Nanobody variants against the competence transcription factor ComK

The target is ComK, a Bacillota transcription factor that switches on genes for DNA uptake. The site is a mostly helical surface, bordered by strands and loops, that mixes hydrophobic and polar side chains.

Target sequence: MVKEDERMYHACLSTHNYLNEMCLMNGFSLKGRQEAFIYQMKTKKFIPVVVNISKQEVYFPTKSKKAHDCIWINYANIQNVMYYHSYCRISFKDGTFLDCDHPKRIRNSMHLIFRFLNKNTPF

Starting nanobody: EVQLVESGGGLVQTGGSLRLSCTASGSLASIDQIGWYRQVPGTQYELVAGIMSTGLTLYEDSVKGRFTISRDNAKNTLYLQMNSLKPEDTGMYYCAGFQASSGTSSWGQGTQVTVSS

Numbering runs sequentially along each chain, without an antibody scheme. All structures and binding outcomes are computational predictions, and none is measured. Each mutant is compared with its parent, the best design up to that point.

In the starting model, binder Gln33, Tyr37, Leu47, Met52 and Leu58 surround target Phe114. CDR2 also reaches target Gln79 and His111, while CDR3 lies against target Leu117 and Asn118.

1. D32N/M52L/S53D scores far below the parent. In the parent, CDR2 Met52 rests on target Tyr75 and Phe114, CDR1 Asp32 grazes target Gln56, and CDR2 Ser53 has no stable contact. The mutant shortens a packing side chain and relocates a negative charge. It cannot be placed reliably on the target, so the responsible change is unclear.

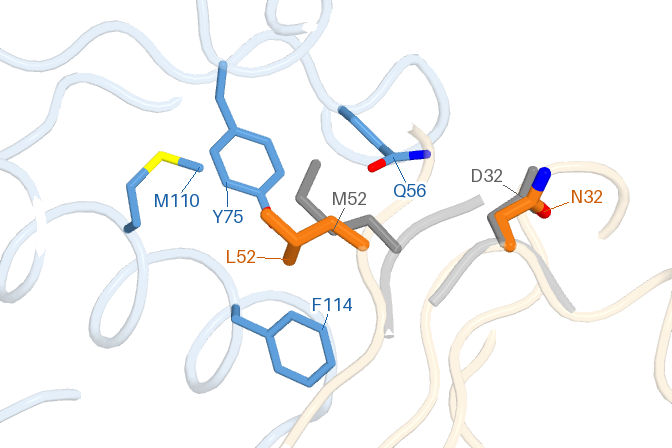
M52L and D32N on the parent's pose near target Gln56, Tyr75 and Phe114, with old side chains gray, new ones orange and target residues blue. Each close-up shows one of several predicted models, with close polar atoms joined by dashes; some don't hold up in repeat predictions, and the text doesn't count them.

2. T54Q/L58D/Y59F falls far below the parent and yields no dependable pose. All three changes are in CDR2, where Thr54 hydrogen-bonds to the backbone of target Gln79 and the Tyr59 backbone bonds to target His111. Leu58 covers target Met110, His111 and Phe114, and a carboxylate on that largely nonpolar patch is plausibly costly.

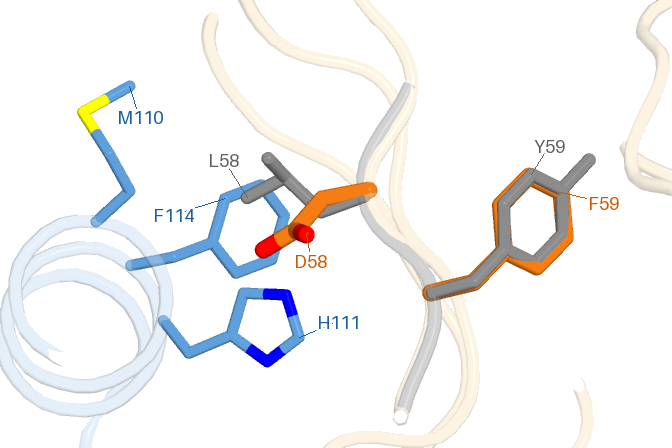
L58D and Y59F on the parent's pose, with target Met110, His111 and Phe114.

3. M52Y/T54V/F98Y also scores far below the parent, with its placement uncertain. In CDR2, valine lacks the hydroxyl that threonine can offer target Gln79, and tyrosine is bulkier than Met52. CDR3 Phe98, which lies on target Ile53, Gln56 and Leu117, gains a polar tip. Any of these could disturb the fit.

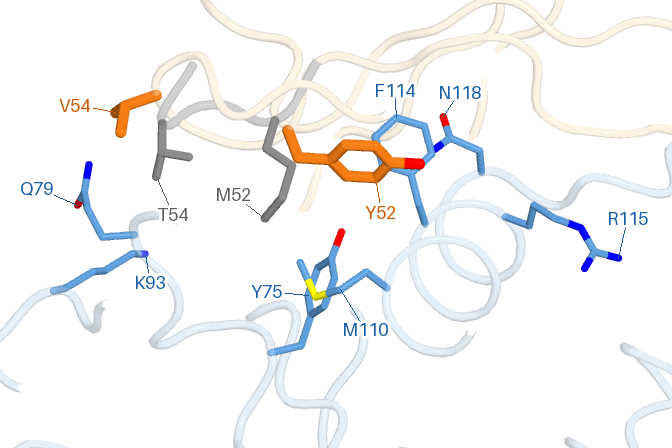
M52Y and T54V on the parent's pose, among target Tyr75, Gln79 and Phe114.

4. Y59D/A100S scores about level with the parent and is not kept. The backbone hydrogen bond from CDR2 position 59 moves from target His111 to Arg107. CDR3 Ser100, like the alanine before it, only brushes target Ser54 and Gln56, and binder Met52 loses its packing on target Phe114.

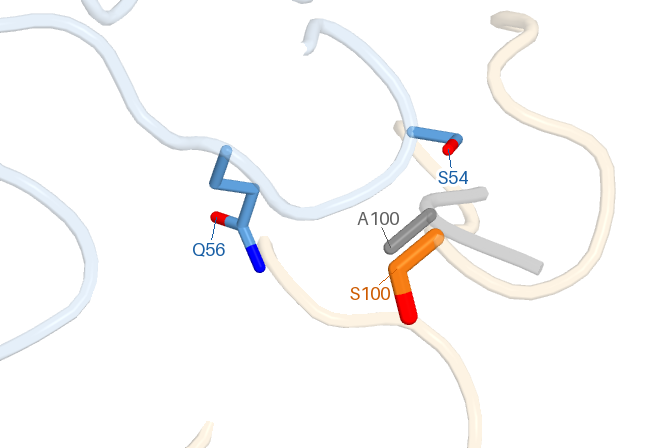
A100S beside target Ser54 and Gln56.

5. With Q33F/F98Q, the design drops far below the parent and has no reliable pose. CDR1 Gln33 normally hydrogen-bonds to target Tyr75 and the Phe114 backbone, which a phenyl ring cannot do. Glutamine at CDR3 position 98 removes the ring lying on target Ile53 and Leu117. Both positions probably suit their original chemistry better.

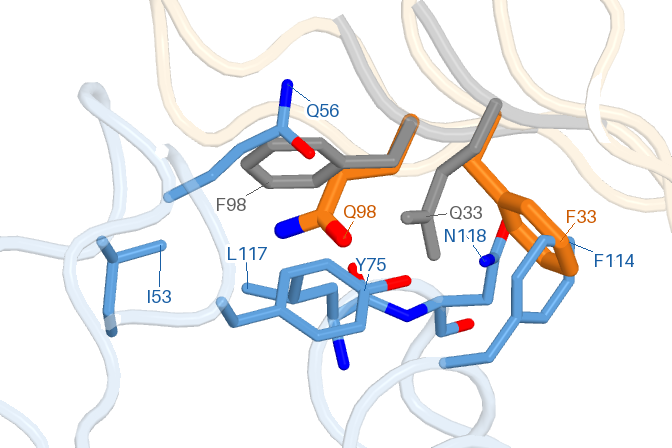
Q33F and F98Q on the parent's pose, with target Ile53, Tyr75, Phe114 and Leu117.

6. A100S/T104R scores above the parent and replaces it. These CDR3 changes do little directly: Ser100 still only skims target Ser54 and Gln56, and neither threonine nor arginine at 104 holds a contact. Elsewhere, binder Asp32 gains a hydrogen bond to target Gln56, and binder Tyr37 stops packing on target Phe114. The contacts do not clearly explain the gain.

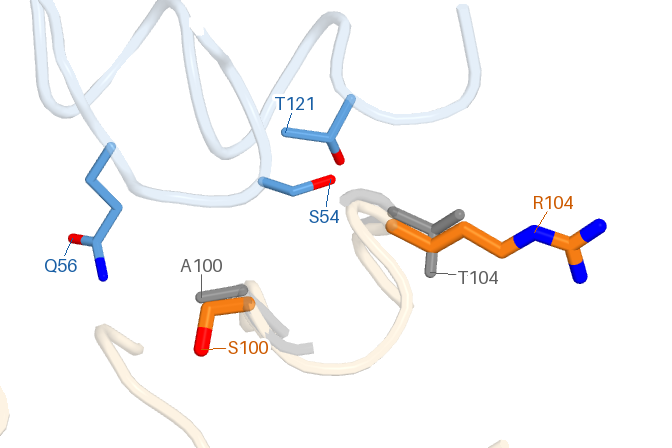
A100S and T104R near target Ser54, Gln56 and Thr121.

7. T57K/Y59D scores above the parent, and both CDR2 changes are carried forward. Tyr59 made only glancing contact here, whereas Asp59 bonds through its backbone to target Arg107 and brings a complementary charge near it. Position 57 has no lasting contact before or after. New hydrogen bonds join binder Tyr37 to target Asn118, binder Glu60 to target His111, and binder Ser100 to the target Ser54 backbone. Y59D brought no gain in mutant 4, so its value may depend on the accompanying residues.

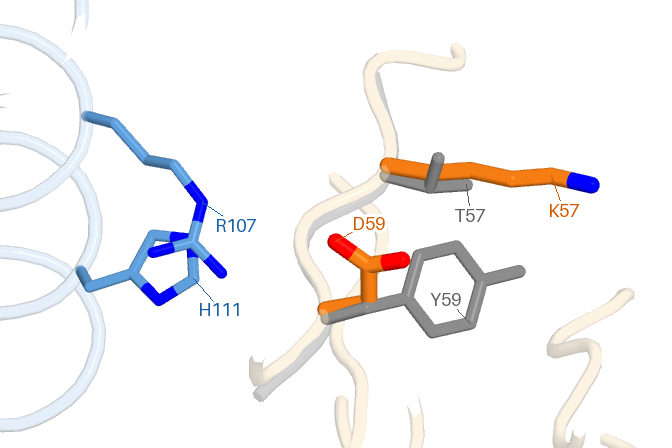
Y59D and T57K with target Arg107 and His111.

8. A29S/M52L roughly ties with the parent, which is retained. CDR1 position 29 makes no steady contact in either form. CDR2 Leu52 keeps methionine's packing on target Phe114 but not on Tyr75. Leucine is therefore tolerated here, which suggests that it alone does not account for mutant 1.

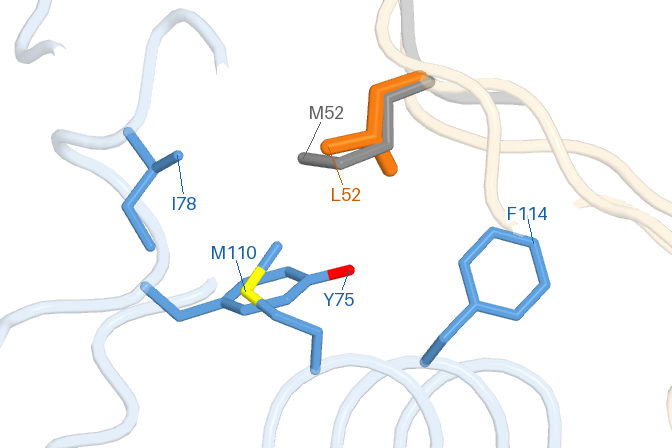
M52L among target Tyr75, Ile78, Met110 and Phe114.

9. F98M/S105K lands far below the parent, without a trustworthy pose. In the parent's CDR3, Phe98 lies on target Ile53, Gln56 and Leu117, and Ser105 hydrogen-bonds to the backbone of target Asn118 and Asn120. Methionine is hydrophobic but lacks a flat face, and lysine may be too long for serine's close backbone contacts.

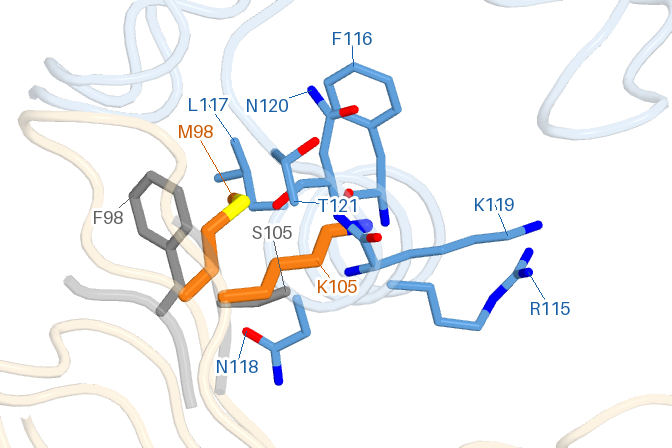
S105K and F98M on the parent's pose, beside target Leu117, Asn118 and Asn120.

10. A96Q/R104V scores far below the parent. CDR3 Ala96 bonded to target Asn118 through its backbone, and glutamine engages that residue more extensively. Val104, however, gives up arginine's packing on target Pro122 in this parent and just grazes Asn120. Binder Ser100 loses hydrogen bonds to target Ser54 and Gln56, and binder Trp107 loses its bond to the target Asn118 backbone. The larger residue at 96 may displace its neighbours.

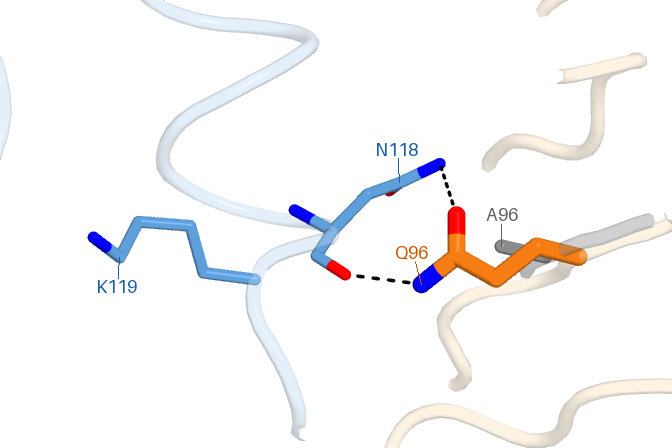
A96Q beside target Asn118 and Lys119.

11. A29S/M52L/L56A scores above the parent and becomes the new one. It differs from mutant 8 only by L56A, so that CDR2 change supplies the gain in this background. Alanine still packs on target Asn80, and its smaller size may let the loop settle better. Binder Leu52 now touches target Met110 and Phe114 rather than Tyr75 and Phe114, while Ser29 stays free. Binder Asp59 takes over from Glu60 in hydrogen-bonding to target His111, and binder Asp32 loses its bond to target Gln56.

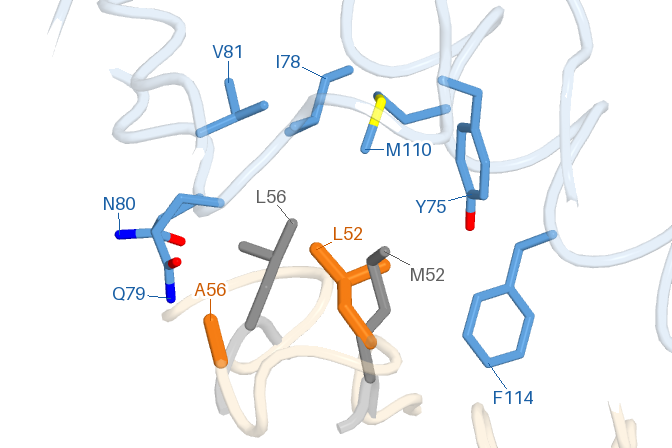
M52L and L56A near target Tyr75, Asn80, Met110 and Phe114.

12. S100L/R104M comes in far below the parent. In CDR3, Leu100 trades serine's hydrogen bond to the target Ser54 backbone for packing on target Lys55 and Gln56. Met104 rests on target Pro122, where arginine only skimmed Asn120, and binder Gln33 loses contact with target Leu117. The added hydrophobic contact apparently does not make up for these losses.

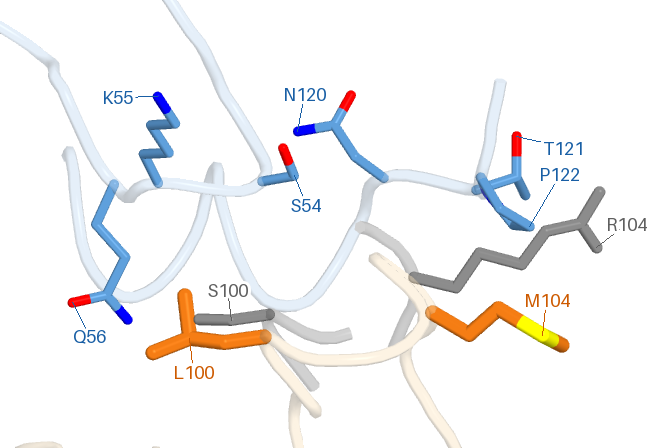
S100L and R104M with target Ser54, Lys55, Gln56 and Pro122.

13. G35S/F98V/S100A scores far below the parent, and its pose is uncertain. In CDR3, valine is probably too short to span target Ile53, Ser54, Gln56 and Leu117 as Phe98 does, and alanine removes the Ser100 hydroxyl. CDR1 Gly35 lies just within reach of target Phe114 and Asn118, where even serine may be crowded.

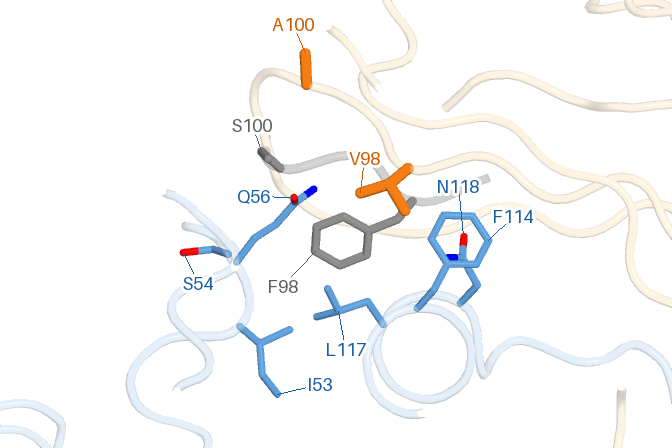
F98V and S100A near target Ile53, Ser54, Gln56 and Leu117.

14. I34L/D59T/S105Y ends far below the parent, with no settled placement. CDR2 Asp59 in the parent forms a salt bridge with target Arg107 and a hydrogen bond with His111, and threonine cannot supply the charge. Tyrosine puts a large ring where CDR3 Ser105 meets the target backbone. CDR1 Ile34 has only marginal contact with target Phe114, although it may support the nanobody's fold.

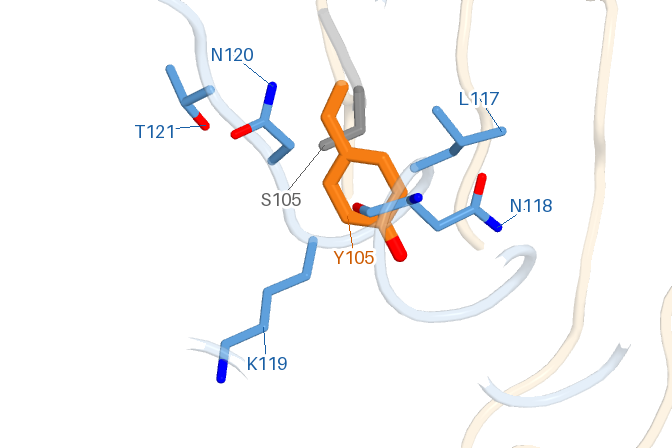
S105Y on the parent's pose, beside target Asn118, Lys119 and Asn120.

15. Q33Y/S100H likewise scores far below the parent and cannot be positioned reliably. CDR1 Gln33 in this parent hydrogen-bonds to target Tyr75, Asn118 and the Phe114 backbone. As in mutant 5, an aromatic residue seems a poor substitute for an amide that both donates and accepts. Histidine also adds bulk where CDR3 Ser100 bonds to target Ser54.

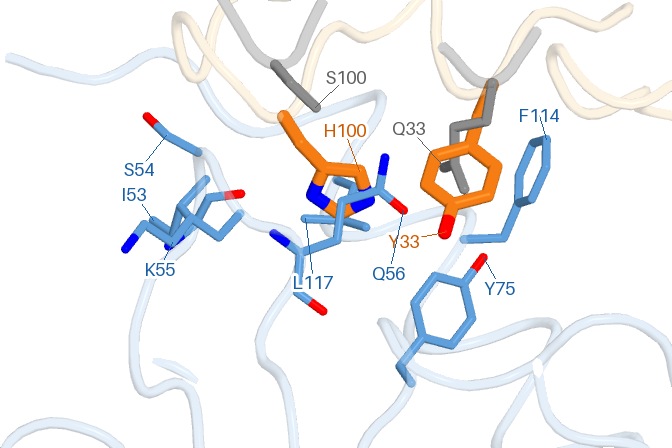
Q33Y and S100H on the parent's pose, with target Ser54, Tyr75, Phe114 and Leu117.

16. G50M/S100N scores far below the parent, again lacking a dependable pose. CDR2 Gly50 sits at the edge of target Phe114, which other binder residues already enclose, so methionine may find no room. Asparagine keeps CDR3 position 100 polar but may not reproduce serine's short link to the target Ser54 backbone.

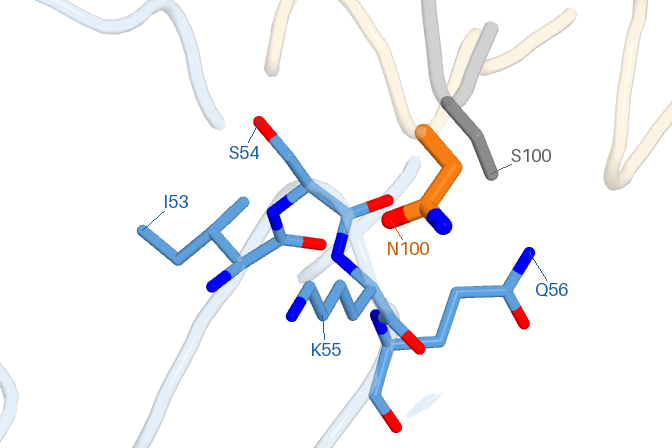
S100N on the parent's pose, near target Ile53, Ser54 and Gln56.

17. L52F/L58F falls far below the parent. In CDR2, Phe52 adds target Tyr75 to leucine's contacts, while Phe58 keeps target His111 and Phe114 but loses Met110. Binder Asp61 gains a salt bridge with target Arg107. However, binder Ala56 leaves target Asn80, binder Asp59 loses its hydrogen bond to target His111, and binder Phe98 leaves target Ser54. Two rings appear to shift the interface instead of filling it.

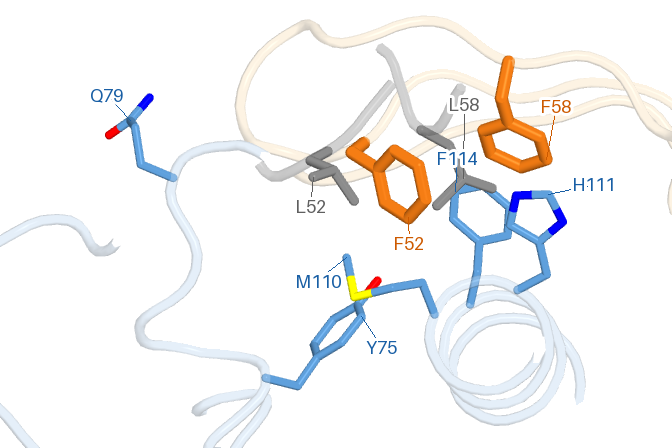
L52F and L58F against target Tyr75, Met110, His111 and Phe114.

18. T54H/R104N/S105L scores far below the parent and gives no credible pose. It replaces two small hydroxyl residues that bond to the target backbone: CDR2 Thr54 at target Gln79, and CDR3 Ser105 at target Asn118 and Asn120. These seem likelier causes than the loss of binder Arg104, which hardly reaches the target.

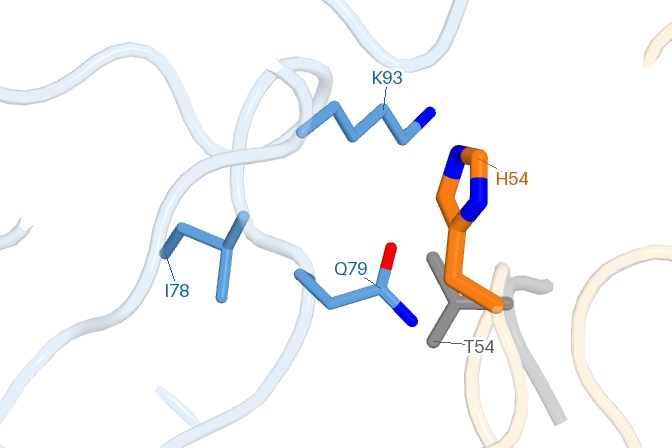
T54H on the parent's pose, with target Ile78, Gln79 and Lys93.

19. F98Y/S100N scores far below the parent. In CDR3, Tyr98 gains a hydrogen bond to the target Ile53 backbone but stops packing on Ser54, and Asn100 bonds to target Gln56 instead of Ser54. Binder Ala96 loses its bond to target Asn118, and binder Leu52 leaves target Met110. Target Arg107 gains a salt bridge with binder Asp61 but also sits near the like-charged binder Lys64. The new bonds seem to come at the expense of the wider fit.

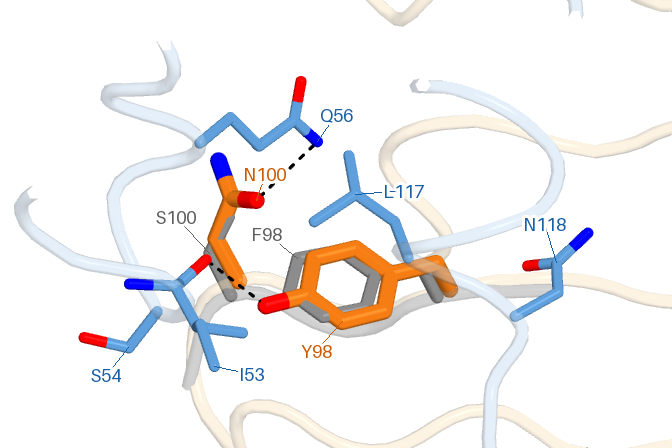
F98Y and S100N with target Ile53, Ser54, Gln56 and Leu117.

Mutant 11 is the best design overall, carrying A29S/M52L/L56A/T57K/Y59D/A100S/T104R. It scores far above the starting nanobody in predicted binding, and its interface is modelled with confidence.

Final nanobody: EVQLVESGGGLVQTGGSLRLSCTASGSLSSIDQIGWYRQVPGTQYELVAGILSTGAKLDEDSVKGRFTISRDNAKNTLYLQMNSLKPEDTGMYYCAGFQSSSGRSSWGQGTQVTVSS

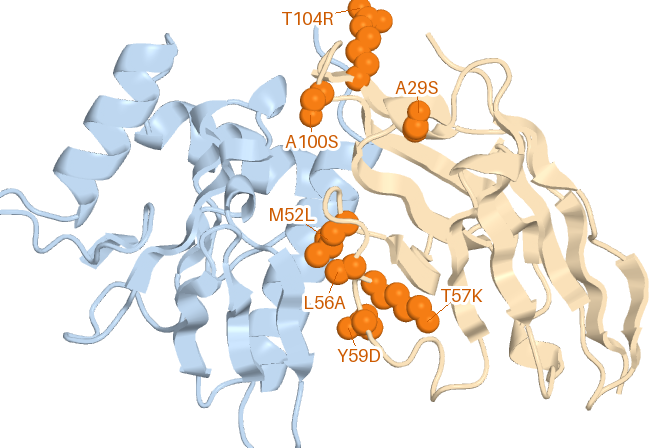
The final complex, with the target pale blue, the binder pale orange and side chains that differ from the start as orange spheres.

The predictions favor a binder that encloses target Phe114 and neighbouring Met110 with aliphatic side chains, here binder Leu47, Leu52 and Leu58. Binder Gln33 adds hydrogen bonds to target Tyr75, Phe114 and Asn118, and binder Phe98 lays a plain aromatic ring across target Ile53 and Leu117. Target Asn118 is a polar hub, also held by binder Tyr37, Ala96, Ser105 and Trp107.

Around this core, the models prefer small hydroxyl residues at binder positions 54, 100 and 105 to meet the target backbone. They also favor alanine over leucine at 56, against target Asn80, and the final design pairs binder Asp59 with target Arg107 and His111.

The predictions argue against rings at binder positions 33, 52 and 58, a negative charge at 58, replacement of Phe98, and added bulk at 35, 50, 54, 96, 100 or 105. These changes were all tested in combination, so each warning is an inference. In these models, a new contact is a poor trade when it disturbs existing ones.